The target was a bacterial RelE/ParE family toxin of a type II toxin-antitoxin system: MAWTTDYTDTALKQLRGLDKQSAKRILDFMDERVSGRDDPRAAGKALTGPLGGLWRYRVGDFRVICDIQDGALRVLVLQLGNRRDIYR

The starting binder was a nanobody, numbered sequentially along its chain: QVQLQESGGGLVQAGGSLRLSCAASGSSIRDYIMGWYRQAPGKQRELVAHSLPKGSTNYADSVKGRFTISRDNAKNTVYLQMNSLKPEDTAVYYCNAVELLPVGGYVQYWGQGTQVTVSS

Computed backbone of the complex, before any changes:
Amino acid sequence: MAWTTDYTDTALKQLRGLDKQSAKRILDFMDERVSGRDDPRAAGKALTGPLGGLWRYRVGDFRVICDIQDGALRVLVLQLGNRRDIYR
Amino acid sequence: QVQLQESGGGLVQAGGSLRLSCAASGSSIRDYIMGWYRQAPGKQRELVAHSLPKGSTNYADSVKGRFTISRDNAKNTVYLQMNSLKPEDTAVYYCNAVELLPVGGYVQYWGQGTQVTVSS
């Protein structure tokens, strides 16, 4: 039983807007540490409030917001971005 | 920005059914997290159901098996089908939209609410 990762259109657009190195780091993280493992919750943190039920991973300075769908064995990436780039 | 307008509330006998609608305008809800919350007098607002952009749904334990959230992106509308209603389902029901921002973070939008009253 292996978990898979999928991306919304919004998340794909965000990913394509990153520099090549940053995009690769996020893709490698999702492929190596999340989708190929038995427990997608072994890394990351549960969100609360309006995003309650969603999960957040940190990949360097980036945050990746996901819906972990246990019934489908799928981690759906909803949003990603880098808060540190706000000042650039 | 999205504007949300709920409808379909009313008075119903226990065991009955209602279908709530939430019409959205101003923006497509396709990529929004859409949800229904409720607030009974003297209680905190609580989540009833979420609908995620790619069809995943979540329900409060108290409504599982009785309530169904659905969306129609073509009509820009979200529904809550409420079956086997109980007096404890009496509350104001609010439509909620969560927009995930391209730069990160989110913004919430709320409707004005629609009253559901379930009599014994």

All structures and outcomes below were computed predictions, unverified by experiment.

## Variant 1

The prediction for L52P, L101H and P102I placed this variant below the starting design. Binder Leu52 had rested against target Asp67, while binder Leu101 and Pro102 had made backbone hydrogen bonds to target Gln79 and Gln14, respectively. No reliable binding arrangement emerged, though proline may have distorted CDR2.

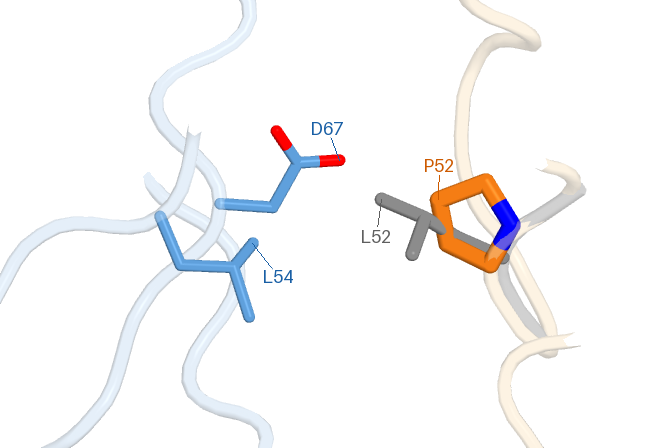
L52P overlaid on the earlier pose, with the old side chain gray, the new one orange, and target Leu54 and Asp67 blue. Here and below, any dashes link polar atoms that lie close in one sampled model; only those that persist from model to model count as bonds in the text.

## Variant 2

In a word, the predicted effect of P102D with Y106F was neutral. Binder Asp102 added a salt bridge to target Lys13, and binder Phe106 covered target Pro50 and Leu51 as tyrosine had, suggesting that the hydroxyl was dispensable. Elsewhere, binder His50 gained a hydrogen bond and binder Lys54 left target Thr8. The starting design stayed.

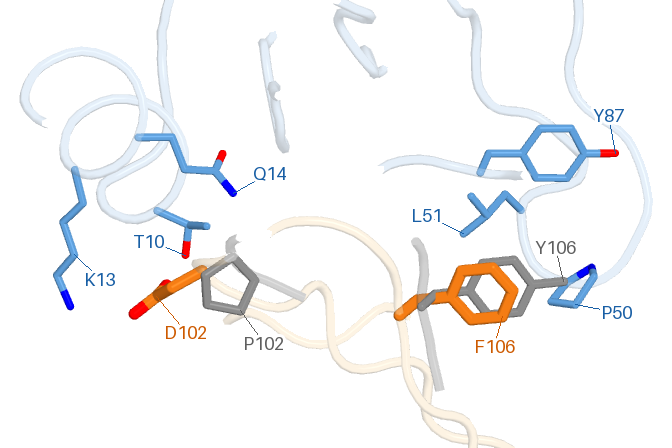
Y106F and P102D with target Lys13, Gln14, Pro50 and Leu51.

## Variant 3

Under K54L and P102Q, the modelled interface became stronger. Binder Leu54 gave up lysine's contact with target Thr8 but still met target Leu76, a natural hydrophobic partner. Binder Gln102 kept the backbone bond to target Gln14 and added packing against target Lys13. Either substitution could have helped, and both were carried forward.

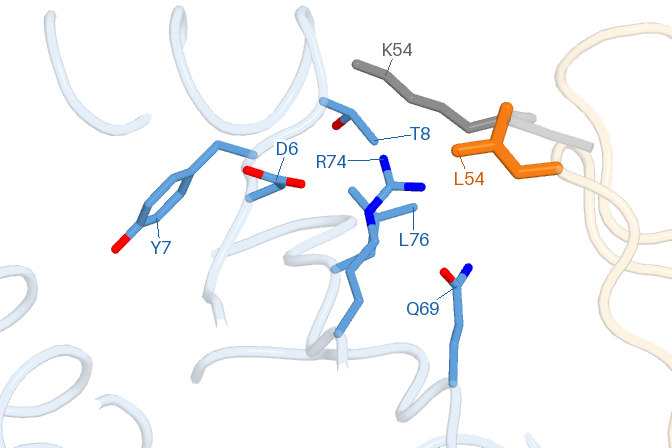
K54L with target Thr8, Gln69, Arg74 and Leu76.

## Variant 4

Within the binder, L52H, L101T and Q102Y left predicted affinity about the same. Binder His52 traded contact with target Asp67 for a hydrogen bond to the backbone of target Gly52, and binder Tyr102 reached target Ile86. CDR3 lost backbone bonds to target Gln14 and, through binder Gly105, to target Gln79, perhaps cancelling its new packing. The variant was not kept.

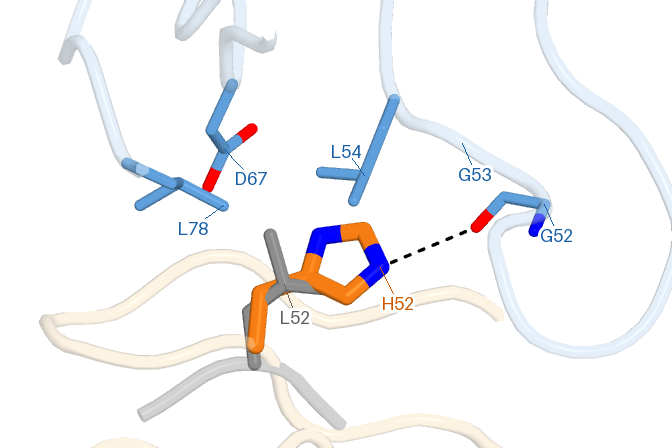
L52H with target Gly52, Gly53, Leu54 and Asp67.

## Variant 5

S56L, G104N and Y106R made a heavy loser for predicted binding, with no dependable placement on the target. Binder Ser56 had hydrogen-bonded to target Asp67, which a leucine side chain cannot do. Arginine also put a charge where binder Tyr106 had covered the target's nonpolar Pro50 and Leu51. Either could have hurt, as could losing the flexible binder Gly104.

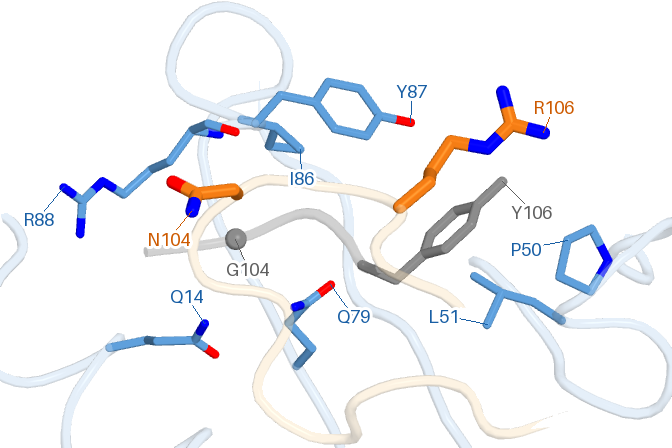
Y106R and G104N overlaid on the earlier pose, with target Pro50, Leu51, Gln79 and Ile86.

## Variant 6

Here was the deal with I33F and V103S: the variant was predicted to bind far worse. Binder Ile33 had only grazed target Leu51 and Leu54, as binder Val103 had target Asp85 and Arg88. Such light contacts did not explain the drop, and the new complex was too uncertain to interpret.

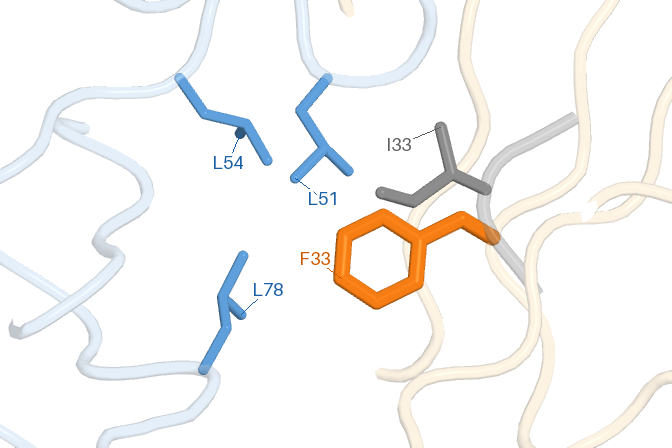
I33F with target Leu51, Leu54 and Leu78.

## Variant 7

The calculation placed L52K with G105L below the best design so far. Binder Lys52 retained leucine's neighbours, while binder Leu105 met target Ile86 instead of bonding to target Gln79. The binder shifted, and despite new contacts elsewhere, its Leu101 and Gln102 lost their backbone bonds too. Glycine's small size may have let CDR3 lie close.

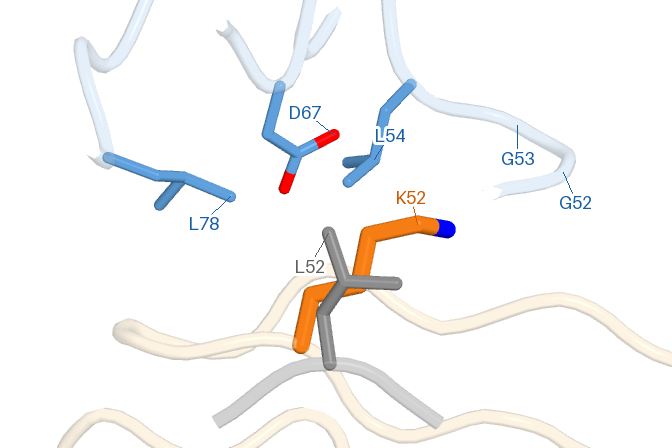
L52K with target Gly53, Leu54 and Asp67.

## Variant 8

Summed up briefly, the forecast for L101F, G105E and Y106L was much worse. Binder Leu101 and Gly105 had both made backbone bonds to target Gln79, and binder Tyr106 had lain against target Pro50 and Leu51. No convincing complex remained, possibly because the reshaped CDR3 no longer fitted this surface.

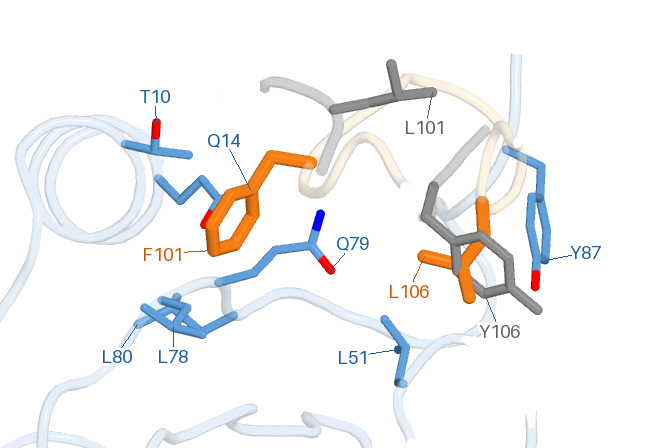
L101F and Y106L overlaid on the earlier pose, with target Gln14, Leu51 and Gln79.

## Variant 9

Under L54K, Q102P and V103T, the computed interface grew neither clearly stronger nor weaker. Binder Lys54 formed a salt bridge with target Asp6, binder Pro102 lost the packing against target Lys13, and binder Thr103 stayed peripheral. Since this undid variant 3 at no evident cost, binder Leu54 and Gln102 seemed replaceable, at least alongside V103T. The best design so far stood.

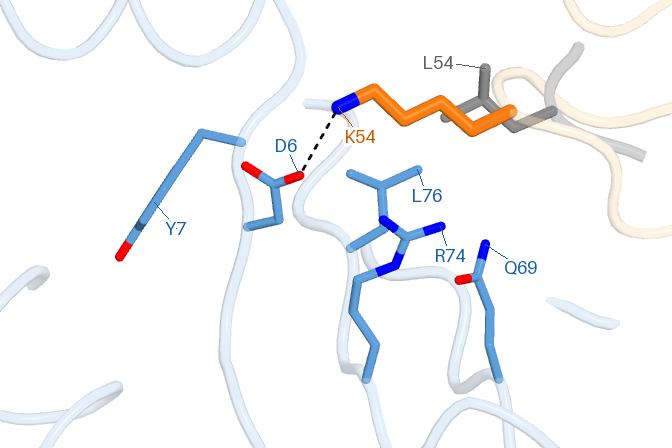
L54K with target Asp6 and Leu76.

## Variant 10

Within the binder, S28D, D31E and H50K increased predicted affinity. Binder Asp31 had lacked a stable partner in the preceding best design, whereas the longer Glu31 hydrogen-bonded to target Thr10 and the backbone of target Asp9, despite that aspartate's like charge. Binder Lys50 kept histidine's bond to the target backbone at Gly52 and added one at Pro50, plausibly because its flexible amine suited carbonyl oxygens. Binder position 28 made no lasting contact either way. All three were carried forward.

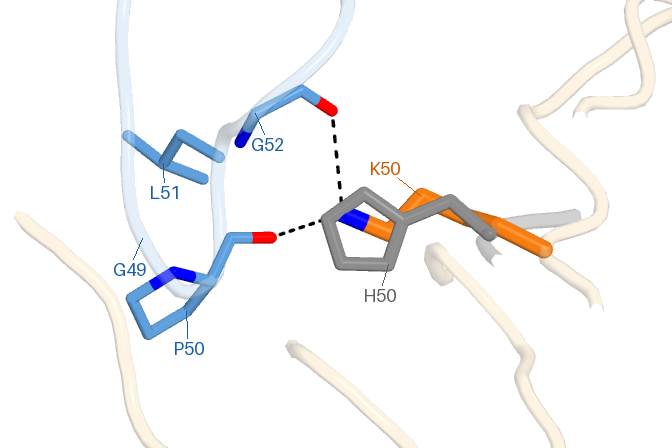
H50K with target Gly49, Pro50, Leu51 and Gly52.

## Variant 11

K50H, G104N and Y106Q amounted to a loser for modelled binding, by a wide margin. They removed binder Lys50 and Tyr106, which had both engaged the target loop around Pro50, and left no trustworthy pose. As in variant 5, losing the aromatic ring could not be separated from replacing binder Gly104.

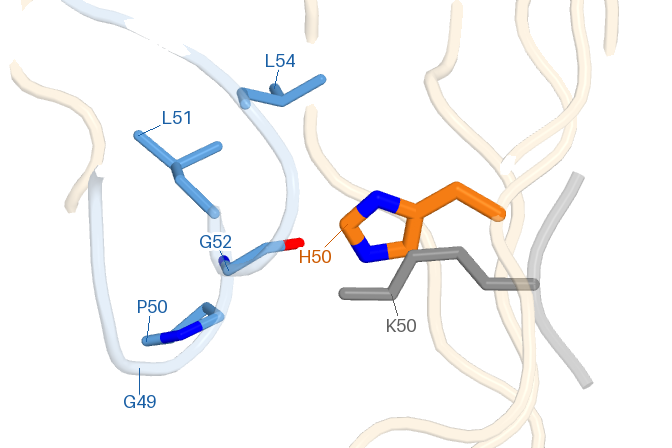
K50H with target Pro50, Leu51 and Gly52.

## Variant 12

The story with I33M and L54D was weaker predicted binding. Binder Met33 settled against target Leu51 and Leu54. However, binder Asp54 gave up leucine's contact with target Leu76 and, although bonded to target Gln69, sat near target Asp67, where repulsion was plausible. Binder Glu31 and Lys50 also lost some hydrogen bonding.

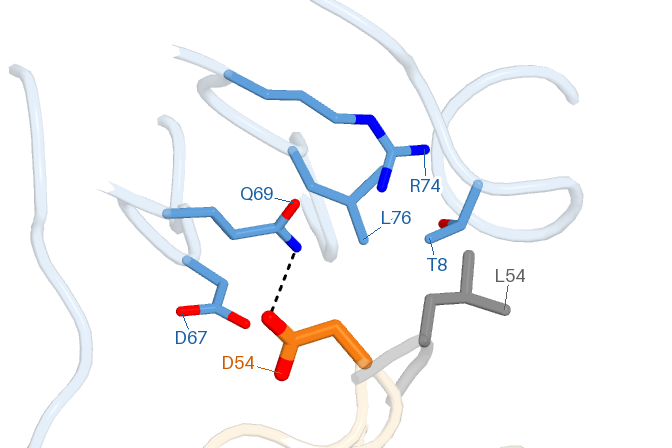
L54D with target Asp67, Gln69 and Leu76.

## Variant 13

The prediction put E31T, K50S and S56R below the best design so far. Binder Arg56 replaced serine's hydrogen bond to target Asp67 with a salt bridge. The binder's shorter Thr31 and Ser50, though, no longer held target Asp9, Thr10, Pro50 or Gly52, and that lost reach probably outweighed the new charge pair.

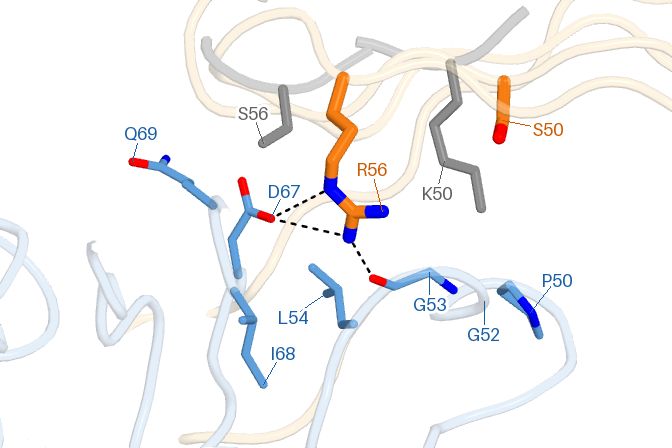
S56R and K50S with target Pro50, Gly52, Gly53 and Asp67.

## Variant 14

In short, the computed result of L52P, V98Y and V103L was far worse. Binder Leu52 had leaned on target Leu54 and Asp67, while both valines had merely brushed the target. As in variant 1, proline came with an unresolved binding mode, although crowding by the larger CDR3 side chains was also possible.

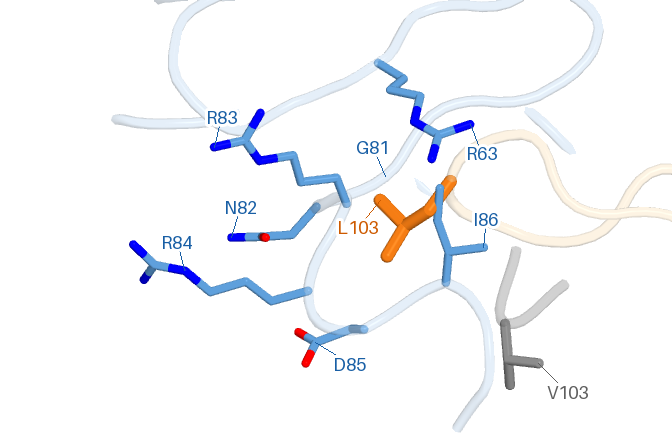
V103L overlaid on the earlier pose, with target Arg63, Asp85 and Ile86.

## Variant 15

N58L, Y106F and Q108E made a winner for predicted binding, and all were carried forward. Binder Leu58 lightly touched target Gly52 and Gly53, where asparagine had made no stable contact. Binder Phe106 and Glu108 preserved the packing around target Pro50. These small differences did not explain the gain, and Y106F had already appeared in a neutral variant.

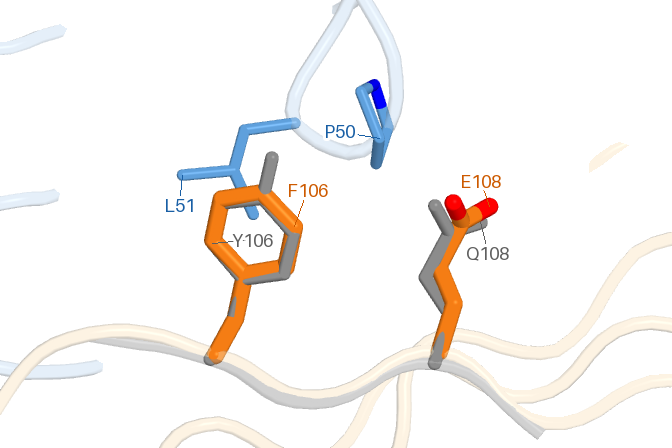
Y106F and Q108E with target Pro50 and Leu51.

## Variant 16

With L52S, S56G and L101T, the upshot was poorer expected binding. Binder Ser52 took over the hydrogen bond to target Asp67 from binder position 56, but lacked leucine's packing against target Leu54. Binder Thr101 lost the backbone bond to target Gln14, and binder Glu31 left target Asp9. Extra packing elsewhere apparently did not compensate.

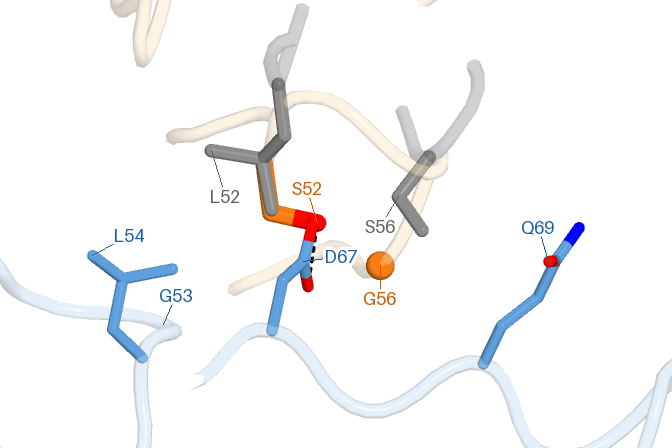
L52S and S56G with target Leu54 and Asp67.

## Variant 17

Under L52Y, L54Y and L101H, the predicted interface became weaker. Binder Tyr52 spread over target Gly52 to Leu54, and binder Tyr54 over target Thr8, Leu76 and Leu78. But the binder moved, its His101 lacked leucine's backbone bonds to target Gln14 and Gln79, and its Glu31 left target Asp9. Broader packing may have come at the expense of alignment.

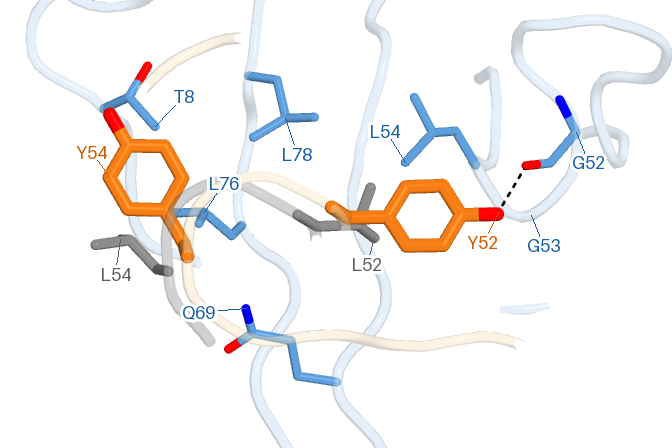
L54Y and L52Y with target Thr8, Gly52, Leu54, Leu76 and Leu78.

## What the predictions favored

The best design overall was variant 15: QVQLQESGGGLVQAGGSLRLSCAASGSDIREYIMGWYRQAPGKQRELVAKSLPLGSTLYADSVKGRFTISRDNAKNTVYLQMNSLKPEDTAVYYCNAVELLQVGGFVEYWGQGTQVTVSS

It carried S28D, D31E, H50K, K54L, N58L, P102Q, Y106F and Q108E. It was predicted to bind far better than the start, with moderate confidence in its interface.

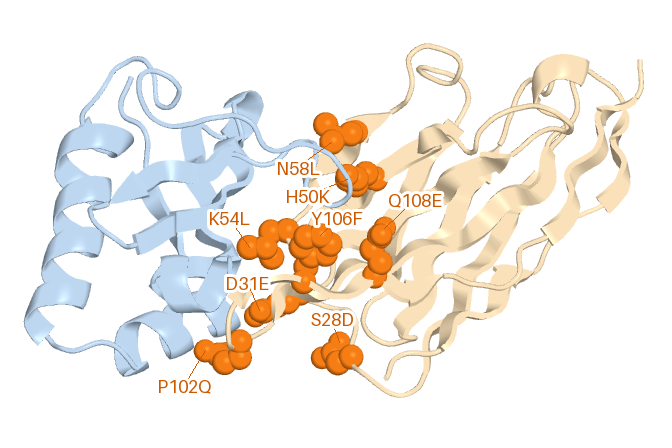
The final complex, with the target pale blue, the binder pale orange, and side chains differing from the start as orange spheres.

Because substitutions always came in groups, preferences at single positions remained inferences. In the binder's CDR3, the predictions favored backbone bonds from Leu101, Gln102 and Gly105 to the target's Gln14 and Gln79, with binder Leu100 against target Leu78 and Gln79. They also favored an aromatic ring at binder position 106 over target Pro50 and Leu51.

Elsewhere they favored long polar side chains, with binder Glu31 reaching target Asp9 and Thr10, and binder Lys50 reaching the target backbone at Pro50 and Gly52. Leucines at binder positions 52 and 54 suited target Leu54 and Leu76, respectively, and binder Ser56 supplied a hydrogen bond to target Asp67.

On the binder, the predictions disfavored combinations that put proline at 52 or aspartate at 54, shortened 31 and 50, replaced Gly104 or Gly105, or removed the ring at 106.